# Antibody substitutions against a DUF4258 domain protein

The target is a DUF4258 domain-containing protein from Chloroflexota.

Target sequence: MSANLVITDHARQRMARRNVSKQQLSFILEHGEETHCAGARLVHLRRKDIPEPLRRVDKFARLEGVTVVLSSDSPTVMTVWRNRRHGLRRIRDKPRYSC

Starting Fv, with heavy (HC) and light (LC) chains each numbered sequentially: VH: EVQLQESGPSLVKPSQTLSLTCSVTGDSPTYQPESWIRKFPGNKLEYMGYIRSITSIYYHPSLKSRISITRDTSKNQYYLQLNSVTTEDTATYYCASTRKGVWGAGTTVTVSS VL: DIVLTQSPATLSVTPGDSVSLSCRASQSFNGFAHWYQQKSHESPRLLIKYTLMINSGIPSRFSGSGSGTDFTLSINSVETEDFGMYFCQQKDVNFFTFGGGTKLEIK

In silico complex, binder last:
């Protein structure tokens, strides 16, 4: 019945440290690309996932490269990663957790 | 583009279940948020919930004990069920595509004995 | 939970006036606001996304701004077709909230 999202204390701490608000989290989950890796769902925000007018606005532009890690079994945010913008395009465009 | 149209009863008795259908035409959605919003007398809006996929559903906290939003992909239809209605559920009900900013025409539902 | 307070509740103006509609959030964070217009007998229409992004097909006389807790919808030189209700909206992962609305009416 209830499918509303749960944010773990760990994820909440990571969001605070990376300066990601709940509204920005909602933006990432709405626009990001979902992939599945080893017991988790990953939602990753690429530059092209950010609507073009917003790419020049800091509060949206700085979300590029953020990955939200969701449980595969429940509607739970487990953690949040932040790749630096330049690092996303390197030989691994995702954190090592993805495989 | 996406076009949305609500259908269902205009009158529902208290304690019954309100059931509405949203018919979606246009683009063939693989995945889209499909939202239900209602407007009360007095021009107040409430975002009731949405469905993006079988595992990605949102319900307004005050409604989560009695609301269900589902879809039938073979018919491109989305459904709202609201259990145990009262006169306070009298409203105009809209389905919407929040990503495209497109709303249906709305359907007015009166809850009255 | 975030409460959105819109002010004024009613704004009476003459066509040609420039106006600003206020939306204040109960909490001060890295948020953004969406703005909708609803004219009589019409469905709501998305005007502004993410505080500042003008939606496709919306006249350039509409603009949005704000940060922290304070968000503003501005209409430069109100036209007769602009009268109606205006709602701000914020959403986070667990709660989607509309403001109470501002009625823009002819003086």
């Amino acid at each position: 019945m209830s499918a509303n999202l749960v944010i773990t204390d760990h994820a909440r701490q990571r969001m605070a440290r990376r300066n990601v608000s709940k509204q920005q989290l909602s933006f990432i989950l709405e626009h990001g690309e979902e992939t599945h890796c080893a017991g988790a769902r990953l939602v990753h925000l690429r530059r092209k996932d950010i609507p073009e007018p917003l790419r020049r606005v800091d509060k949206f532009a700085r979300l590029e490269g953020v990955t939200v890690v969701l449980s595969s079994d429940s509607p739970t945010v487990m953690t949040v990663w932040r790749n630096r913008r330049h690092g996303l395009r390197r030989i691994r465009d995702k954190p090592r957790y993805s495989c | 583009e996406v076009q949305l149209q609500e259908s269902g009863p205009s009158l529902v008795k208290p304690s019954q279940t309100l059931s509405l259908t949203c018919s979606v035409t246009g683009d063939s959605p693989t995945y889209q948020p499909e939202s239900w919003i209602r407007k009360f007398p007095g021009n107040k809006l409430e975002y009731m919930g949405y469905i993006r996929s079988i595992t990605s559903i949102y319900y307004h906290p005050s409604l989560k004990s009695r609301i269900s939003i589902t879809r039938d992909t073979s018919k491109n239809q989305y459904y709202l069920q609201l259990n145990s209605v009262t006169t306070e559920d009298t409203a105009t009900y809209y389905c919407a595509s929040t990503r495209k900013g497109v709303w249906g025409a709305g359907t007015t539902v009166t809850v009255s004995s | 939970d975030i409460v959105l307070t819109q002010s004024p509740a009613t704004l009476s103006v003459t066509p040609g006036d420039s106006v600003s509609l206020s939306c204040r959030a109960s909490q001060s964070f890295n948020g953004f606001a969406h703005w909708y217009q609803q004219k009589s007998h019409e469905s709501p229409r998305l005007l502004i996304k993410y505080t500042l992004m003008i939606n496709s097909g919306i006249p350039s006389r509409f603009s949005g701004s704000g940060s922290g807790t304070d968000f503003t919808l501005s209409i430069n030189s109100v036209e007769t077709e602009d009268f109606g209700m205006y709602f701000c909206q914020q959403k986070d992962v667990n709660f989607f909230t509309f403001g109470g609305g501002t009625k823009l009416e002819i003086k």

All structures and effects on binding described here were computed, not measured.

## Step 1: LC D92H

In CDR-L3, LC Asp92 lay against target Lys22 and Gln23. With D92H, predicted binding was weaker than for the starting design, which remained the incumbent. The variant could not be placed reliably. Losing a negative charge beside a lysine, or adding bulk, may have been responsible.

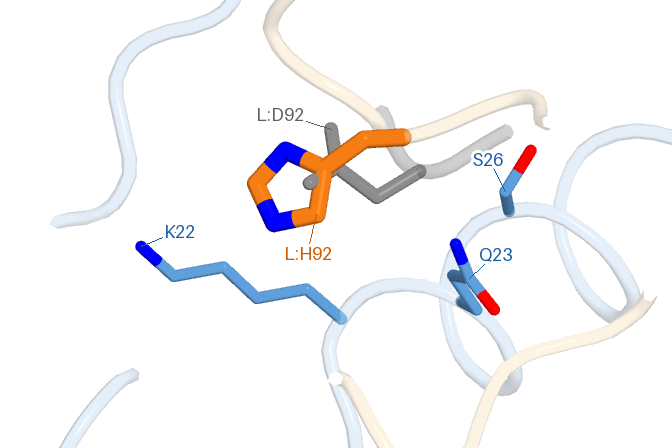
LC D92H near target Lys22, Gln23 and Ser26, with the old side chain gray, the new one orange and target residues blue. Only one of the repeated predictions is pictured each time, with dashes for its possible hydrogen bonds; the text goes by what most predictions agree on, which may be fewer bonds.

## Step 2: LC Y50Q

LC Tyr50, in CDR-L2, contacted target Phe27, Leu54 and Phe60 and hydrogen-bonded to His31. Y50Q was predicted to be severely damaging, and no dependable binding mode emerged. Glutamine can form hydrogen bonds, but probably could not replace a broad aromatic ring on this hydrophobic patch.

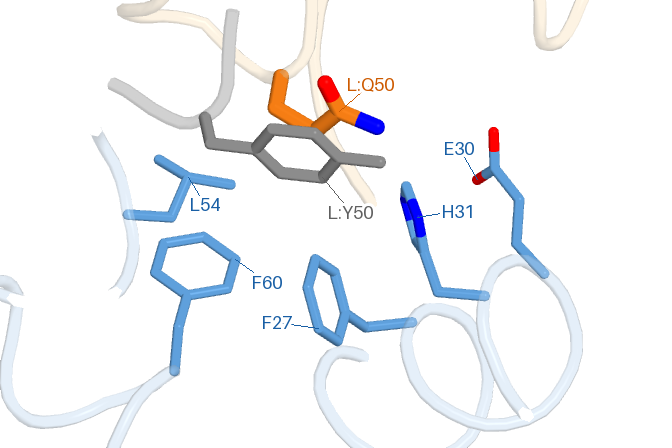
LC Y50Q with target Phe27, Glu30, His31, Leu54 and Phe60.

## Step 3: LC Y50H, K91M and V93I

Y50H changed the same tyrosine. K91M replaced a lysine salt-bridged to target Glu30, and V93I enlarged a valine touching target Leu5, Leu25 and Ser26. The variant scored below the incumbent, and its placement was uncertain. A smaller ring, a lost charge or crowding could each have contributed.

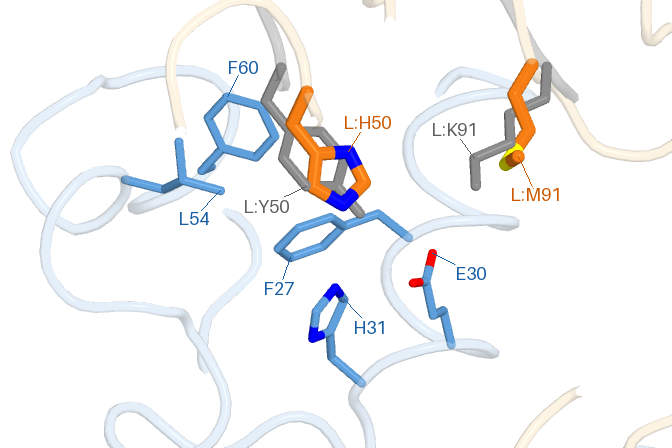
LC Y50H and K91M with target Phe27, Glu30, His31, Leu54 and Phe60.

## Step 4: LC D92K

D92K reversed the charge of the aspartate beside target Lys22 and Gln23. By the model, this variant was far less likely to bind, and it had no well-defined position. Repulsion from Lys22 is plausible. Together with histidine, the result suggests a preference for a short, acidic side chain.

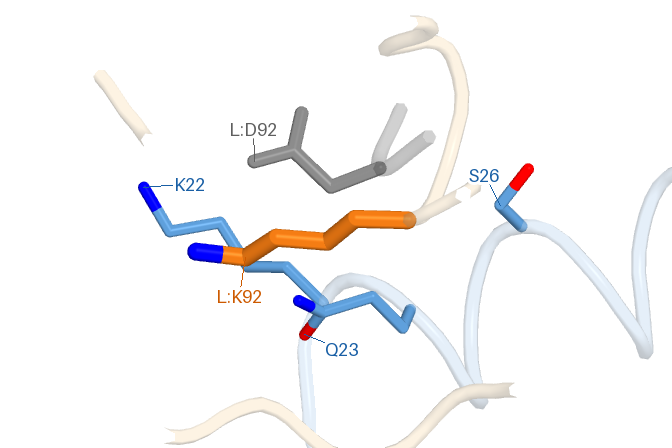
LC D92K, laid onto the earlier design's pose, with target Lys22, Gln23 and Ser26.

## Step 5: LC G31S

The backbone of LC Gly31, in CDR-L1, hydrogen-bonded to target Lys59. G31S was predicted to be advantageous and became the incumbent. Serine kept that bond. Next door, LC Asn30 moved its hydrogen bond with target Asn19 to that residue's backbone and gained contact with Gln24. Serine is less flexible than glycine and may have steadied the loop.

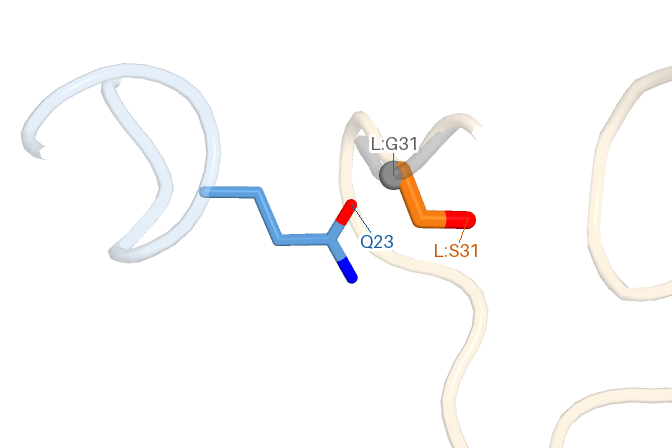
LC G31S beside target Gln23.

## Step 6: LC F29L, L52H and N94L

LC Phe29 rested on target Asn19, Val20 and Ser21, LC Leu52 touched target Leu54 and Val57, and LC Asn94 hydrogen-bonded to the backbone of target Leu5. With F29L, L52H and N94L together, predicted binding was much weaker, leaving no trustworthy pose. The set removed a ring, made a hydrophobic contact polar and eliminated a hydrogen-bonding side chain, but their costs could not be separated.

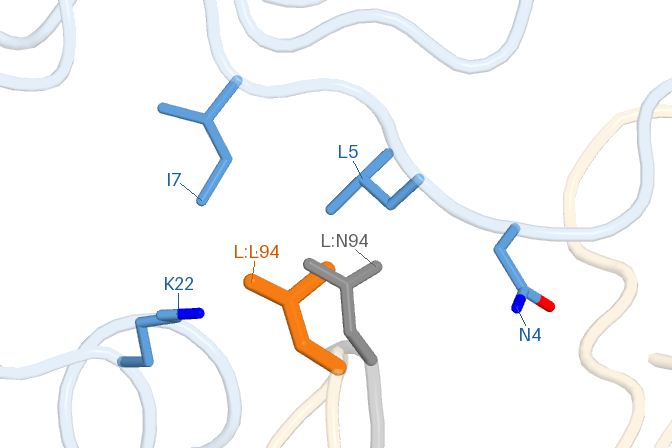
LC N94L, laid onto the earlier design's pose, with target Asn4, Leu5, Ile7 and Lys22.

## Step 7: HC Y59V, LC F32N and LC D92W

HC Y59V changed a residue whose backbone bonded to target Asn4. LC F32N replaced a ring touching target Gln23, Gln24 and Phe60, at a position also backbone-bonded to Gln23. LC D92W altered the aspartate beside target Lys22. The combination scored far below the incumbent and could not be positioned with confidence. Bulky tryptophan fits the earlier trouble at position 92, although lost aromatic packing could also explain the result.

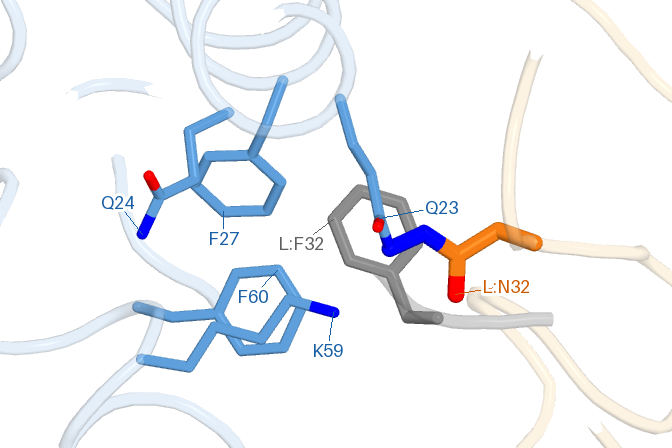
LC F32N with target Gln23, Gln24, Phe27, Lys59 and Phe60.

## Step 8: HC I57W, HC Y58L and LC N30D

HC I57W and Y58L changed CDR-H2 residues touching target Ala3 and Asn4, respectively. LC N30D replaced an asparagine that hydrogen-bonded to target Asn19, Ser21 and Arg62 and lay against Gln24. The set was predicted to be highly damaging.

HC Trp57 met target Met1, and HC Leu58 met Ala3 and Asn4. LC Asp30 only grazed target Ser21 and Gln23, while HC Tyr59, LC Ser31 and LC Phe32 lost their backbone bonds. Aspartate cannot donate a side-chain hydrogen bond to a backbone carbonyl, which may have loosened CDR-L1, but N30D was not tested alone.

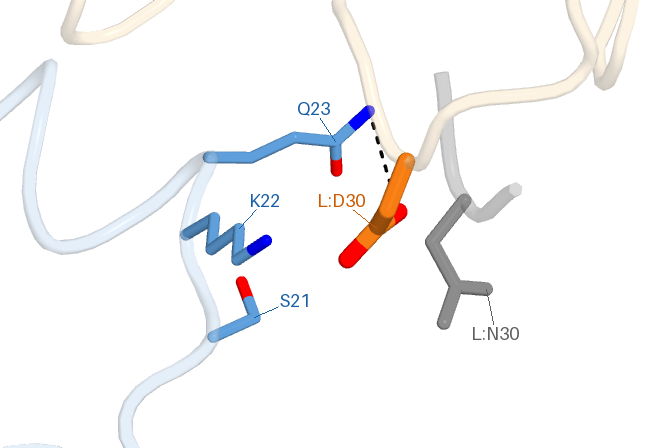
LC N30D with target Ser21, Lys22 and Gln23, the old binder laid onto the new pose.

## Step 9: HC Y31G, Q32K and R52L

Y31G and Q32K in CDR-H1, and R52L in CDR-H2, replaced residues with no consistent target contact. Predicted binding was stronger, and all three joined LC G31S in the incumbent. The new residues made no lasting contact either, so the contacts did not explain the gain, and no single substitution could be credited.

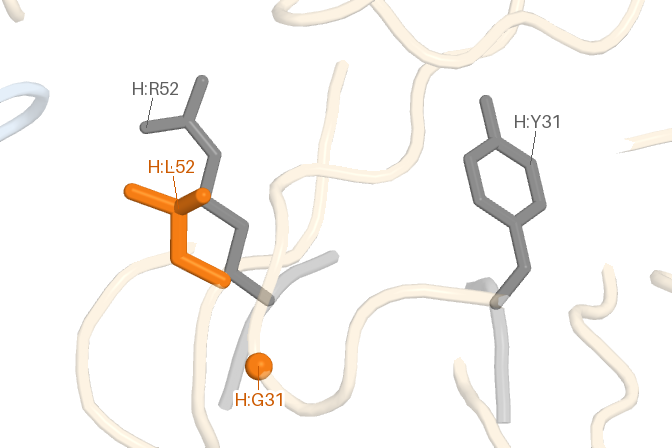
HC R52L and Y31G, with no target residue close enough to be drawn.

## Step 10: LC M53I

LC Met53, in CDR-L2, lay across target Pro51, Pro53 and Leu54. M53I was less likely to bind, by the model. Isoleucine kept Pro53 and Leu54 but missed Pro51, and neighboring LC Leu52 lost target Leu54. A shorter, branched side chain apparently covered this surface less well than flexible methionine.

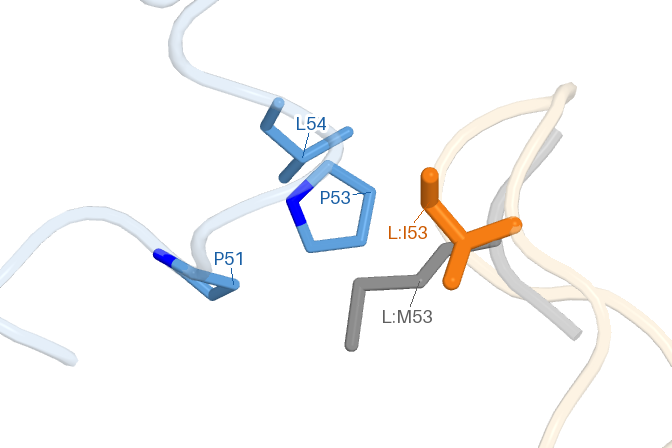
LC M53I with target Pro51, Pro53 and Leu54.

## Step 11: HC S53G, HC T55I and LC N94D

HC Ser53 brushed target Arg41, HC Thr55 hydrogen-bonded to it, and LC Asn94 bonded to the backbone of target Leu5. S53G, T55I and N94D together scored below the incumbent.

HC Gly53 grazed target Glu34 and Arg41, HC Ile55 contacted Arg41, Asp73, Ser74 and Pro75, and LC Asp94 formed a salt bridge with Lys22. Other HC contacts appeared, but LC Phe29 left target Asn19, Val20 and Ser21. The gains seemingly did not repay that loss and the forfeited hydrogen bonds.

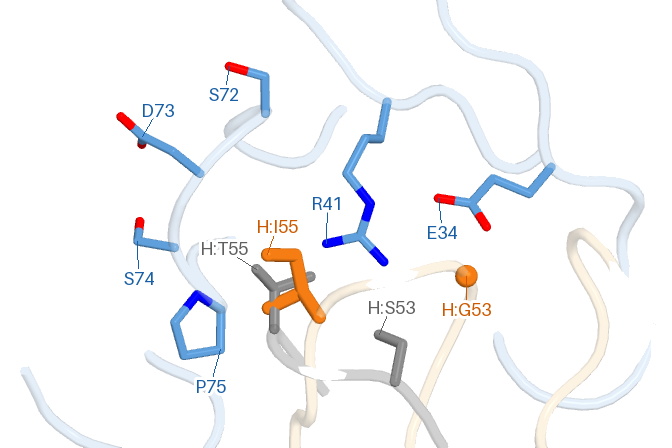
HC T55I and S53G with target Glu34, Arg41, Ser72, Asp73, Ser74 and Pro75.

## Step 12: HC T55I

Here T55I alone removed the hydroxyl of the threonine bonded to target Arg41. The substitution was predicted to be damaging. Isoleucine made the same contacts as in step 11, and HC Ile57 gained target Pro75 and a backbone bond with Leu5, but LC Phe29 again lost its contacts. The polar link to Arg41 may have helped keep both chains seated.

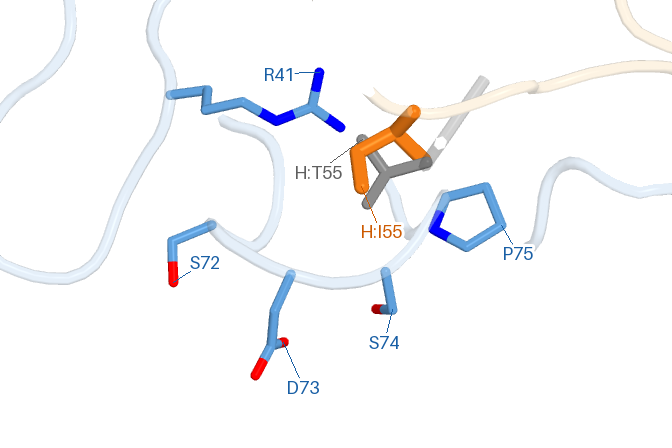
HC T55I with target Arg41, Ser72, Asp73, Ser74 and Pro75.

## Step 13: HC S53G, HC K100Y and LC K91F

HC S53G changed the serine near target Arg41, HC K100Y a CDR-H3 residue without regular contact, and LC K91F the lysine paired with target Glu30. Predicted binding was weaker. HC Gly53 skimmed target Glu34 and Arg41, HC Tyr100 found no steady partner, and LC Phe91 touched Ser26. LC Phe29 disengaged once more. The lost salt bridge was a plausible cause, though it was not isolated.

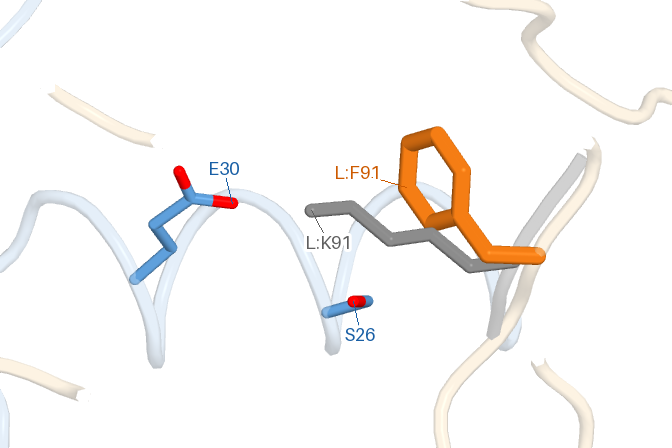
LC K91F with target Ser26 and Glu30.

## Step 14: HC I57L

In the incumbent, HC Ile57 made only glancing contact with target Ala3, Asn4 and Leu5. I57L scored below it. The pose shifted, and leucine touched target Leu5 and Pro75, with a backbone bond to Leu5. Other HC contacts formed while LC Phe29 lost its own, suggesting that closer HC packing came at the LC's expense.

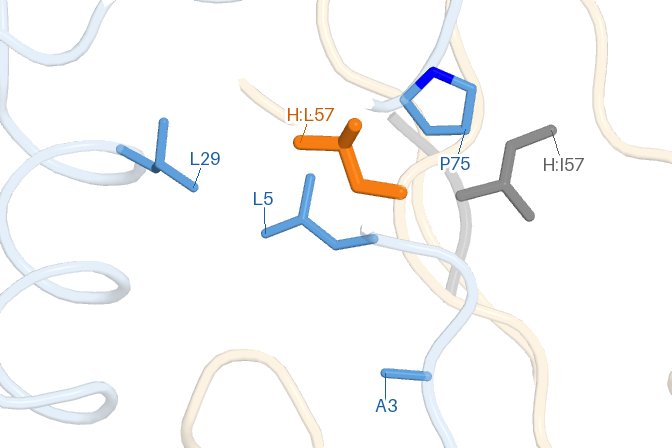
HC I57L with target Ala3, Leu5, Leu29 and Pro75.

## Step 15: HC T98Q

HC Thr98, in CDR-H3, had no persistent target contact. T98Q was predicted to be tolerated, scoring about level with the incumbent, and was not kept. Glutamine made no stable contact either, which probably explains the indifference.

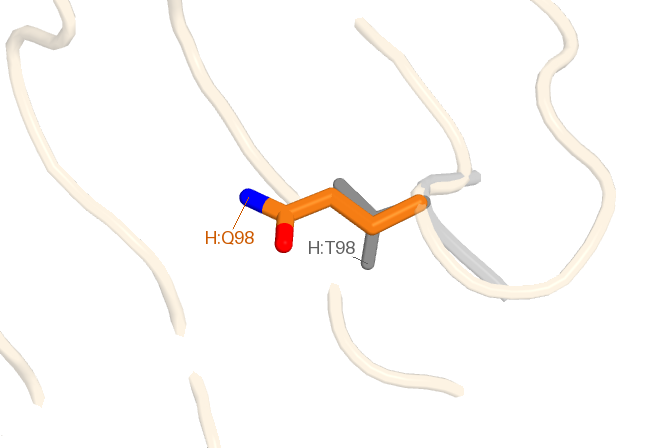
HC T98Q, with no target residue near enough to be drawn.

## Step 16: HC Y58L

HC Tyr58 rested against target Asn4. Y58L left predicted binding essentially unchanged and was not carried forward. Leucine preserved the contact, so the ring appeared dispensable. This points toward the other substitutions in step 8, although the background had since changed.

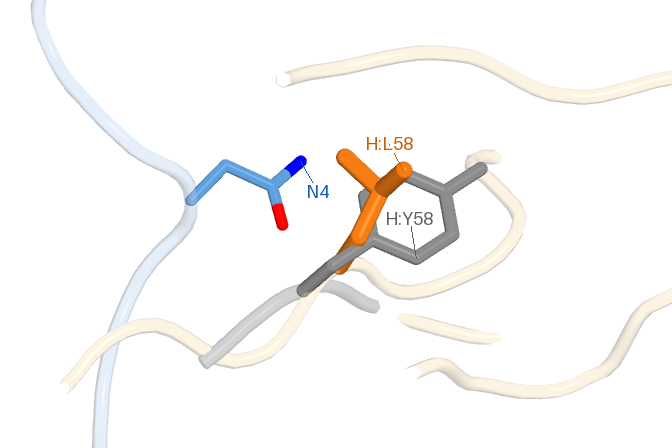
HC Y58L beside target Asn4.

## Step 17: HC S53G, T55I and I57L

S53G, T55I and I57L combined changes to the CDR-H2 residues near target Arg41 and Ala3 to Leu5. By the model, the variant was less likely to bind. In a shifted pose, HC Gly53 and Ile55 made the contacts seen in step 11, and HC Leu57 touched target Pro75 and backbone-bonded to Leu5. LC Phe29 again came away, so the combination apparently repeated the trade seen with T55I and I57L separately.

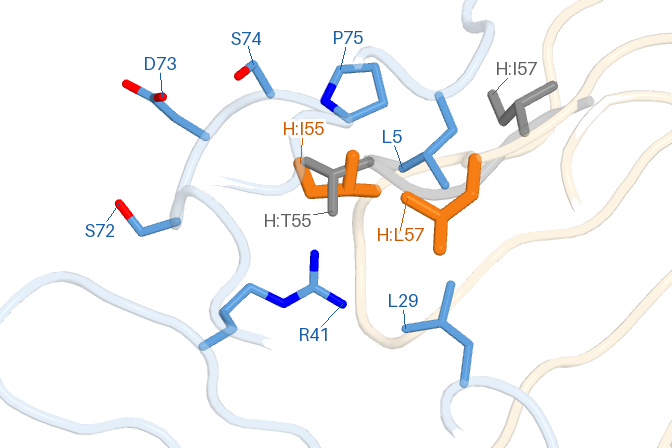
HC T55I and I57L with target Leu5, Leu29, Arg41, Ser72, Asp73, Ser74 and Pro75.

## The final design and the target's preferences

The best design came from step 9 and carried LC G31S with HC Y31G, Q32K and R52L. Its predicted binding was much stronger than at the start, with moderate confidence in the modelled interface.

Final sequences: VH: EVQLQESGPSLVKPSQTLSLTCSVTGDSPTGKPESWIRKFPGNKLEYMGYILSITSIYYHPSLKSRISITRDTSKNQYYLQLNSVTTEDTATYYCASTRKGVWGAGTTVTVSS VL: DIVLTQSPATLSVTPGDSVSLSCRASQSFNSFAHWYQQKSHESPRLLIKYTLMINSGIPSRFSGSGSGTDFTLSINSVETEDFGMYFCQQKDVNFFTFGGGTKLEIK

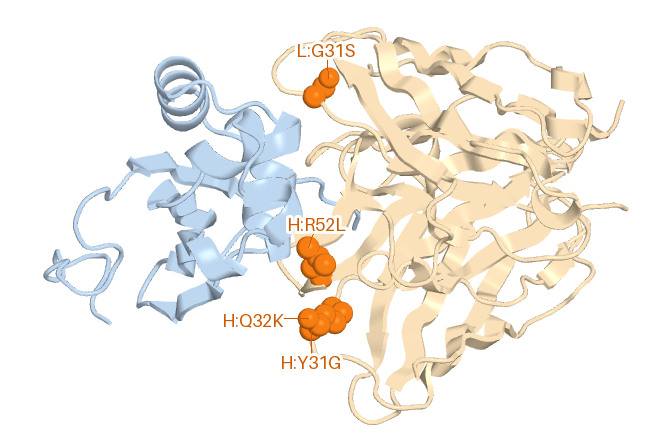
The final complex, with the target pale blue, the binder pale orange and side chains differing from the start as orange spheres.

The predictions favor an interface carried mainly by the LC. The target's hydrophobic surface suited aromatic LC Tyr50 against Phe27, Leu54 and Phe60, and long, flexible LC Met53 across Pro51 to Leu54. Among polar positions, they favor serine over glycine at LC 31, aspartate at LC 92 beside target Lys22, and threonine at HC 55 bonded to target Arg41.

LC Phe29, Asn30, Phe32, Lys91, Leu52, Val93 and Asn94 also look worth keeping, though they were changed only in combinations. HC 58 and 98 appear more permissive. The predictions argue against bulky or positive residues at LC 92, losing the tyrosine at LC 50, and adding CDR-H2 contacts that draw LC Phe29 away from target Asn19, Val20 and Ser21.